# A nanobody against a family I36 peptidase inhibitor

The target is a peptidase inhibitor family I36 protein from Amycolatopsis.

Target sequence: MLAFSFATALPAGAATAPPTASAADGYVYAYTEVGADCHWSNNAPSWGDCTNNVNAVFNNGYMATNDKVNLYWGASYAGAWACIGRGDTWWPLSSGQWIFSWGPGRSGYGQSVQDNIASSKWVSYCGN

Starting nanobody, numbered sequentially along the chain: QVQLQESGGGLVQAGGSLRLSCAASGRTFSDYTMGWFRQAPGKEREFVAAISRSGDKTKYVDSVKGRFTISRDNSKNTVYLEMNSLKPEDTAVYYCGARNNPRTPVTSPGAYAYWGQGTQVTVSS

Here is the predicted structure of the unmutated complex.
């Protein structure tokens, strides 16, 4: 190898020390493939530049009553939704692994969340 | 893991054109957002362009917009950089990279774990 080649390996340093306390910062993060990324500490009735443009989501919320995040197909919490737990990273969304599995009969139900999320809300229970 | 090899560099006069290729071997090329970076002597590796997994979204550094075009052909496991209207300041070693970190900005070399060996582009005035 000309330099380090990592198949699935974490960065250099390979977790040489045990994990310490969580570095939660109270944000849910949305990552685009090539554009600007977004993050929110509150409910987001519009994902702005990240609307329908995201391939990874990370819930870095604090441990709290409302520490799960519903990810909605439509703006202003419209349509079906998917629910990401505190501490979870969903990547790559293009794998098709994550779908709008909540809200049967609502727009977007059963569709992949990749490039398809328009709003988000912090919740205590995924079912609303 | 993916292995990357750049080609297509060379010496060209200002105003000229070159097309760089980055061939991937191994598996799962279509799983990677791909980027081109360049490094002039004594400088840090800088972002040039990136392309989404499907090829439908691209990003360029401002200094190359309108002159460079990134593209990919997933059936050939290849990403390209078509460079037109070349300037002496485009002189650098050009590297392709495969992105493995969605949390680090796509414009940062730290977002990429797999790199080619580079191909030299020299633009004479």
């Amino acid at each position: 190898m000309l330099a380090f080649s990592f198949a699935t390996a974490l960065p250099a340093g390979a977790a040489t020390a045990p994990p310490t306390a969580s570095a939660a910062d109270g944000y849910v993060y949305a990552y685009t493939e090539v554009g600007a990324d977004c993050h929110w500490s509150n409910n987001a009735p519009s994902w702005g530049d990240c609307t329908n443009n995201v391939n990874a989501v990370f819930n870095n919320g604090y441990m709290a009553t409302n520490d799960k995040v519903n990810l909605y197909w439509g703006a202003s919490y419209a349509g079906a939704w998917a629910c990401i737990g505190r501490g979870d990273t969903w990547w790559p969304l293009s794998s098709g692994q994550w779908i709008f599995s909540w809200g049967p009969g609502r727009s977007g139900y059963g569709q992949s969340v990749q490039d398809n999320i328009a709003s988000s809300k912090w919740v205590s229970y995924c079912g609303n | 893991q993916v292995q990357l090899q750049e080609s297509g560099g060379g010496l060209v006069q200002a105003g000229g054109s070159l097309r760089l290729s980055c061939a991937a071997s191994g598996r799962t090329f279509s799983d990677y957002t791909m980027g081109w970076f360049r490094q002039a002597p004594g400088k840090e590796r800088e972002f040039v362009a990136a392309i989404s997994r499907s090829g439908d979204k691209t990003k360029y550094v401002d200094s190359v917009k309108g002159r460079f075009t990134i593209s990919r052909d997933n059936s050939k496991n290849t990403v390209y950089l078509e460079m037109n209207s070349l300037k002496p300041e485009d002189t650098a070693v050009y590297y392709c990279g495969a992105r493995n970190n969605p949390r680090t900005p796509v414009t940062s070399p730290g977002a990429y774990a797999y790199w080619g060996q580079g191909t030299q582009v020299t633009v004479s005035s």

All structures and outcomes here are computed predictions, and none has been tested experimentally.

## CDR3 and CDR2 around target Y31 to V34

The CDR3 edit R103->N makes predicted binding much weaker than that of the starting design, which remains the baseline. Binder R103 lies against target Y31 and F58 and hydrogen-bonds to target T89. Asparagine is shorter and polar, so it may be a poor match for this aromatic patch, but the mutant cannot be placed reliably enough to assign new contacts.

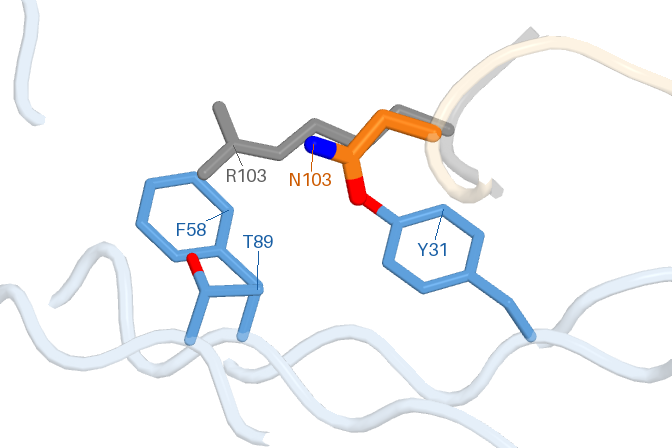
R103->N overlaid on the baseline pose, with the old side chain in gray, the new one in orange and target Y31, F58 and T89 in blue. The close-ups each come from a single predicted structure, whose polar contacts are dashed; the discussion ignores those that don't recur across predictions.

In CDR2, R53->D is predicted to impair binding. Binder R53 rests against target E33, hydrogen-bonds to it through the backbone and also bonds to target S94. The mutant's pose is uncertain, although a carboxylate placed beside the acidic E33 would plausibly be repelled.

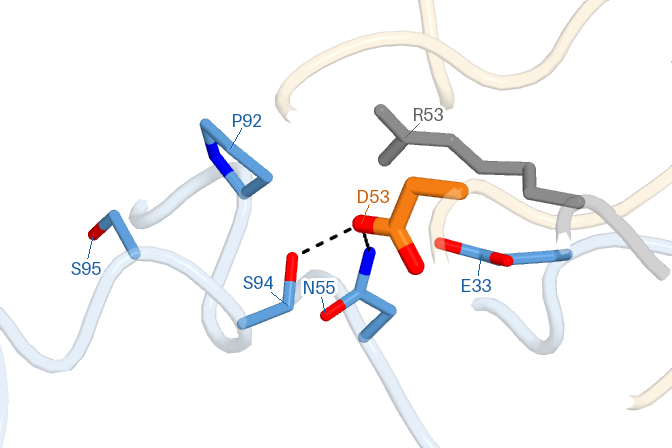
R53->D near target E33, N55, P92, S94 and S95.

The CDR3 double mutant R99->T/Y114->F underperforms in silico by a wide margin. Binder R99 hydrogen-bonds to the backbone of target T32 and E33, whereas binder Y114 has no consistent partner on the target. Threonine is probably too short to reach that backbone, but the mutant has no dependable pose and the effects of the two edits cannot be separated.

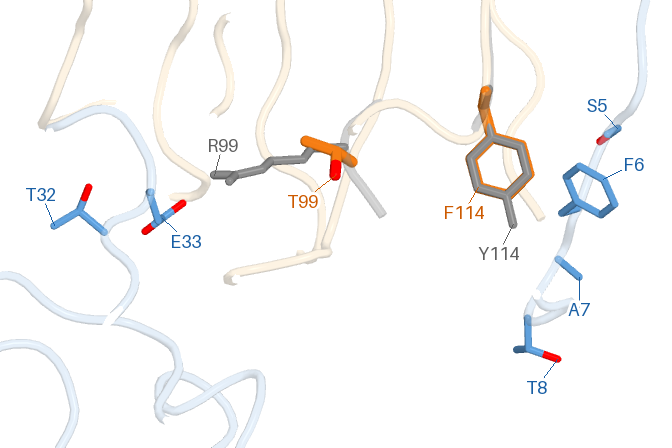
R99->T/Y114->F overlaid on the baseline pose, with target S5 to T8, T32 and E33.

With R53->P, computed binding goes down. Proline lacks both the side chain that binder R53 brings to target E33 and S94 and a backbone NH, and it restricts the shape of the loop. Any of these could matter, and the modelled complex is too uncertain to distinguish them.

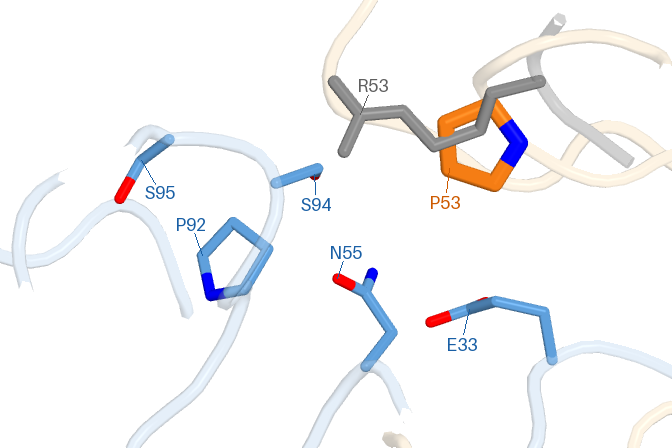
R53->P with target E33, N55 and S94 among its neighbours.

Shortening a CDR3 side chain with V106->A leaves predicted binding about the same. Alanine still touches target V34, as valine does, and in the shifted pose binder A50 meets V34 too. This added contact may make up for the lost methyl groups. The starting design stays as the baseline.

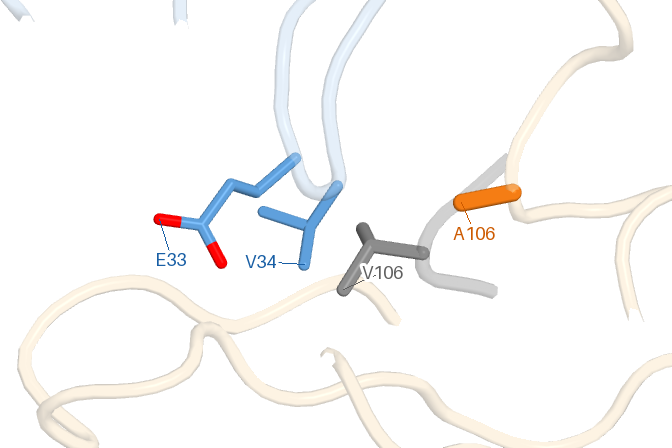
V106->A beside target E33 and V34.

The R53->S mutant is predicted to bind more tightly and becomes the baseline. Serine keeps the backbone hydrogen bond to target E33 and replaces arginine's packing there with a further hydrogen bond, while giving up the bond to target S94. The pose shifts, so that binder D31 in CDR1 now meets target P92 and S95 and forms a backbone hydrogen bond to S94. A small polar residue may satisfy E33 while leaving room for CDR1 to approach.

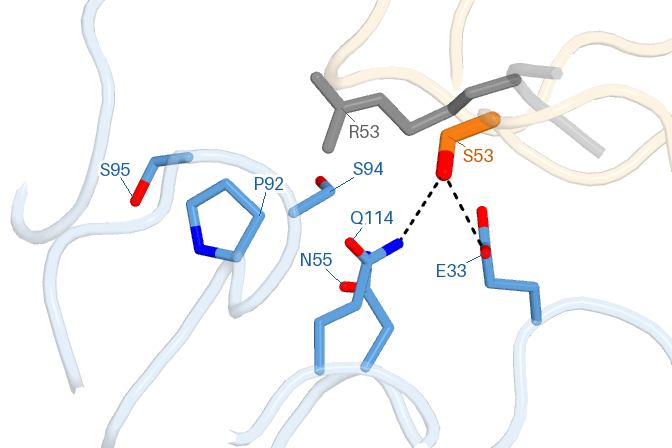
R53->S amid target E33, P92, S94, S95 and Q114.

## CDR1, CDR2 and CDR3 around target E33 and W91 to S95

Computed binding goes up with D31->I, and this CDR1 edit joins R53->S in the baseline. Like the aspartate, binder I31 sits against target P92 and makes a backbone hydrogen bond to target S94, but its other packing contact moves from S95 to S94 as the pose adjusts. A branched hydrocarbon probably suits the nonpolar proline ring better than a carboxylate, which is costly to remove from water.

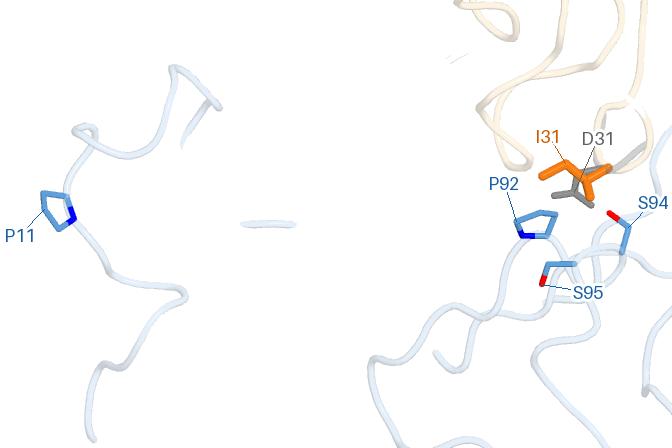
D31->I next to target P11, P92, S94 and S95.

The CDR3 edit P105->T makes no appreciable difference in silico and is not kept. Although the pose moves, neither proline nor threonine holds a lasting contact with the target, which suggests that this position lies outside the binding surface.

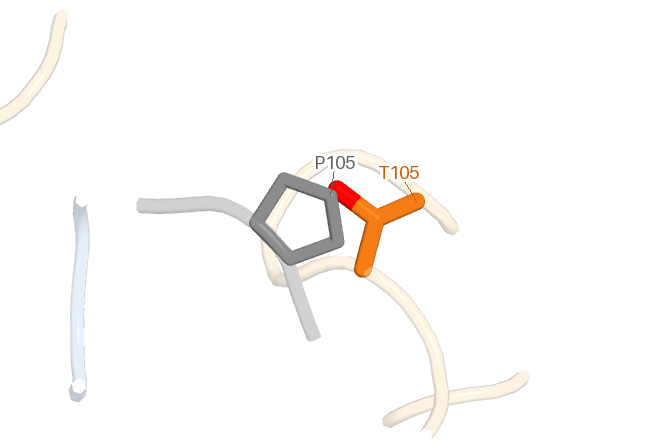
P105->T, with no target residue near enough to be drawn.

Predicted binding is far weaker after S53->K. Binder S53 hydrogen-bonds to target E33 through backbone and side chain, whereas the lysine mutant finds no well-defined position on the target. Lysine might be expected to pair with glutamate, but a compact fit appears to matter more here than opposite charge.

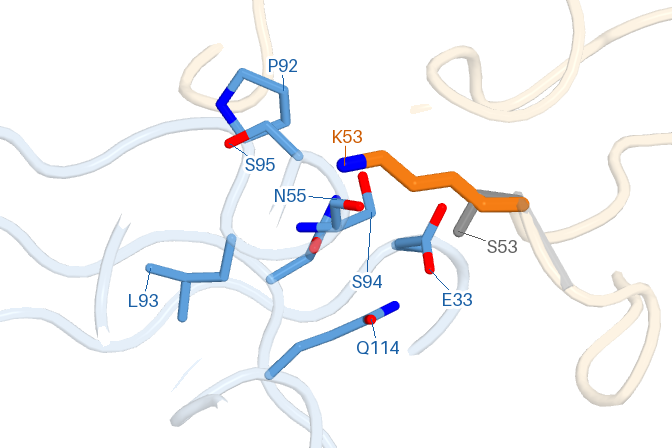
S53->K overlaid on the baseline pose, near target E33, N55, P92 to S95 and Q114.

In CDR3, P102->L is predicted to impair binding severely. Binder P102 nestles against target A56 and W91, and leucine keeps these partners while adding target Y31. In the altered pose binder R99 gains a hydrogen bond to the backbone of target T32, and binder I31 loses its packing against target S94. These contacts hardly explain so large a loss; proline's rigid ring may be needed to shape the loop.

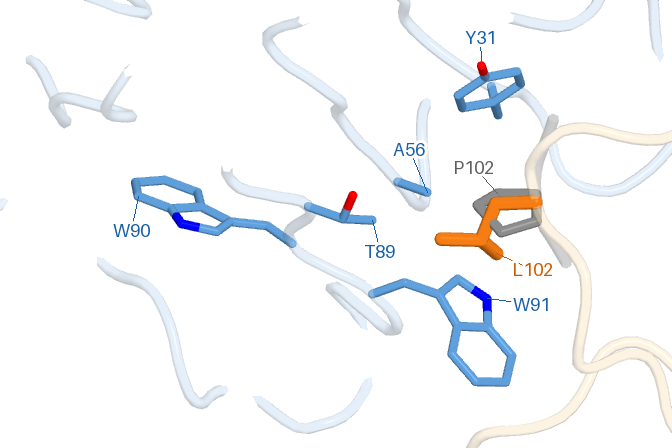
P102->L with target Y31, A56 and T89 to W91, the baseline binder overlaid on the mutant's pose.

The I31->G mutant underperforms the baseline in silico. Where isoleucine presses against target P92 and S94 and makes a backbone hydrogen bond to S94, glycine only grazes S94 in a shifted pose. The side chain therefore seems to supply nonpolar surface and may also steady the CDR1 backbone.

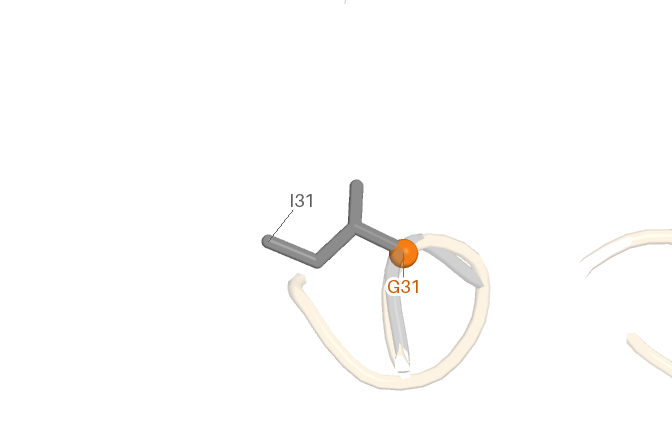
I31->G, with the baseline binder overlaid on the mutant's pose and no target residue close enough to show.

With S53->L, computed binding goes down sharply. Leucine retains the backbone hydrogen bond to target E33, but its side chain can only lean on the glutamate that serine bonds to. The pose changes, and binder I31 loses its hold on target P92 and S94. This reverses the CDR1 approach seen with R53->S, supporting the inference that bulk at binder position 53 keeps CDR1 away.

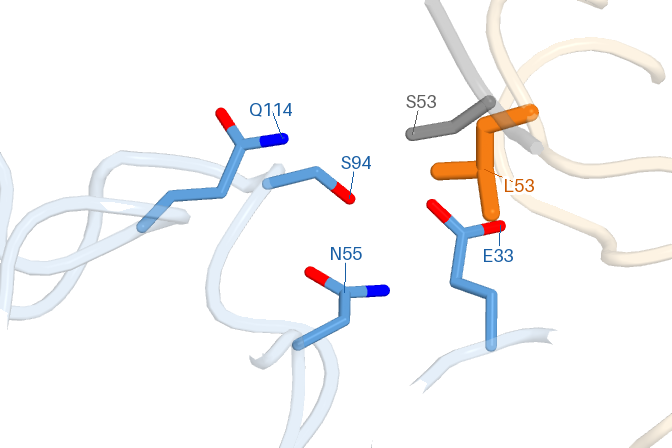
S53->L beside target E33, N55, S94 and Q114.

## The target's aromatic patch and its Q114 and D115 loop

The CDR3 mutant N100->V is predicted to bind about as well as the baseline and is set aside. Asparagine only brushes target W91, and valine makes similarly faint contact with target T16, A17, P18 and W91. The shifted pose adds hydrogen bonds from binder S53 to target Q114, and from binder R99 and R103 to the backbone of target T32 and P19, respectively, without a net benefit.

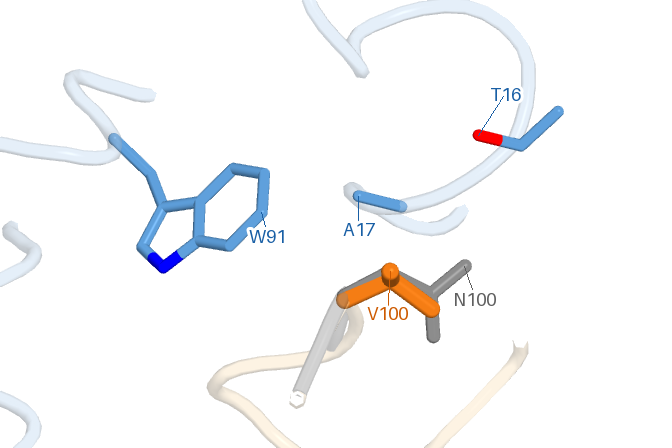
N100->V near target T16, A17 and W91, with the baseline binder overlaid on the mutant's pose.

Computed binding is essentially unchanged by Y32->H/R103->A, and neither edit is carried forward. In CDR1, tyrosine and histidine alike only skim target E33. Binder R103 in this baseline lies against target Y31 and F58 without its earlier bond to T89, while alanine, in a shifted pose, meets target P19 and Y31. Arginine thus appears dispensable here. The contrast with R103->N could reflect asparagine's polarity, the different baseline or the accompanying edit.

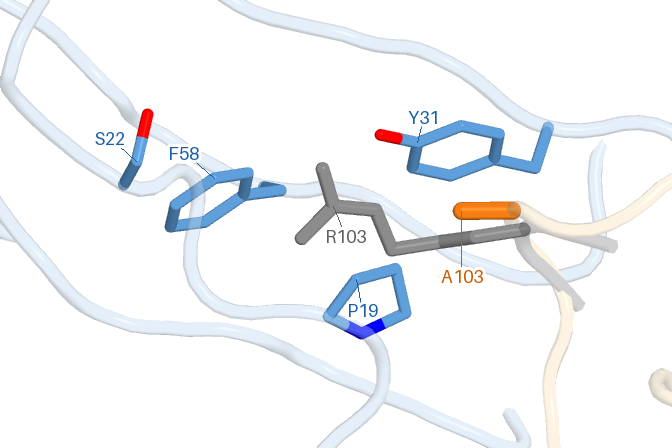
The R103->A edit with target P19, S22, Y31 and F58.

The P102->W mutant is predicted to bind more weakly. Tryptophan extends beyond proline's partners, target A56 and W91, to reach target Y31, F58 and T89, and binder S53 gains a hydrogen bond to target Q114 as the pose moves. The broader contact may partly offset the loss of proline's loop constraint, which would fit a smaller penalty than leucine incurs.

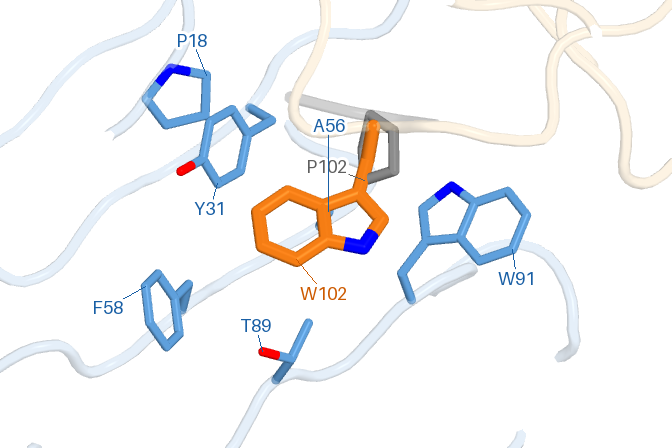
P102->W among target P18, Y31, A56, F58, T89 and W91.

Together, S54->R/R103->F are predicted to improve binding, and both enter the baseline. Binder S54 in CDR2 has no stable contact, but arginine forms a salt bridge with target D115 and hydrogen-bonds to the backbone and side chain of target Q114. Binder S53 also bonds to Q114 in the adjusted pose. In CDR3, F103 keeps arginine's contact with target Y31 and exchanges target F58 for P18. Charge pairing and ring packing are both plausible gains, but neither edit is tested alone.

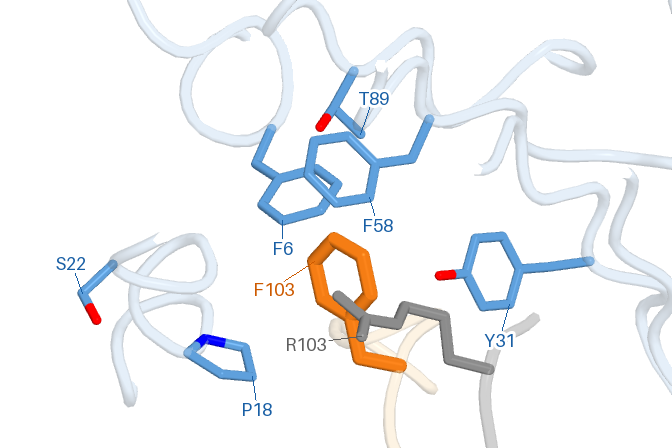
The R103->F edit with target P18, Y31, F58 and nearby residues.

On this baseline, P102->L makes predicted binding much weaker and is discarded. Binder P102 now contacts target Y31, A56 and W91, of which leucine retains only W91. A large loss in both backgrounds, despite different leucine contacts, suggests that the geometry of proline itself matters.

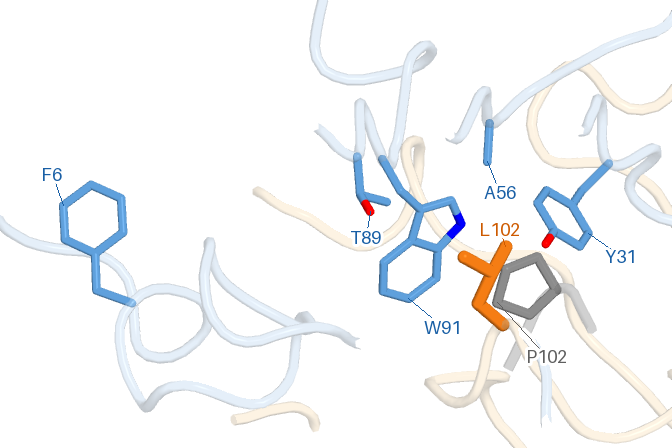
P102->L near target F6, Y31, A56, T89 and W91.

## The whole interface

The best design carries D31->I/R53->S/S54->R/R103->F. It far outperforms the starting nanobody in silico, and its interface is predicted with confidence.

Sequence of the best design: QVQLQESGGGLVQAGGSLRLSCAASGRTFSIYTMGWFRQAPGKEREFVAAISSRGDKTKYVDSVKGRFTISRDNSKNTVYLEMNSLKPEDTAVYYCGARNNPFTPVTSPGAYAYWGQGTQVTVSS

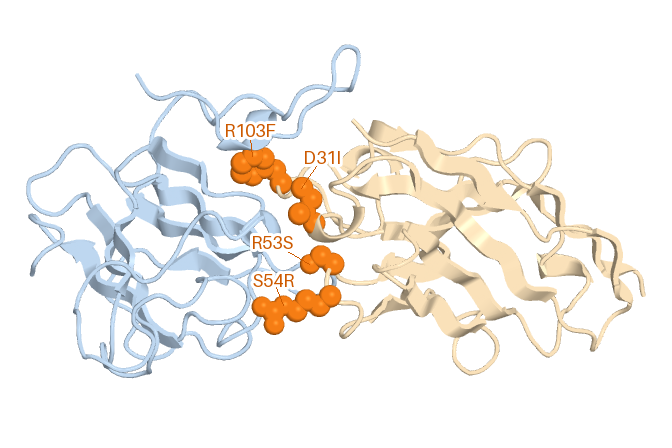
The whole complex, with the target in pale blue, the binder in pale orange and the side chains changed by D31->I/R53->S/S54->R/R103->F as orange spheres.

The predictions favor a binder that surrounds target E33 with hydrogen-bond donors, here binder T33 and S53, with binder R99 reaching its backbone. Binder position 53 does best as a small, neutral hydroxyl residue, apparently because this lets CDR1 approach target P92, S94 and S95. At binder position 31, which faces those residues, hydrophobic isoleucine is preferred to aspartate or glycine.

Over target Y31, A56 and W91, the predictions favor proline at binder position 102. They also favor, as a pair, an aromatic residue at 103 against target P18 and Y31 and an arginine at 54 beside target Q114 and D115, where binder K57 also forms a salt bridge. Target V34 accepts either valine or alanine at binder position 106, and positions 100 and 105 tolerate the edits tried.

The changes to avoid, on these predictions, are bulky, charged or proline residues at binder position 53, leucine or tryptophan in place of P102, glycine at 31 and asparagine at 103. Binder R99 is probably worth keeping, although it is replaced only in a double mutant. Added contacts alone do not ensure stronger predicted binding, and this target appears to reward side chains that let all three CDR loops sit against it together.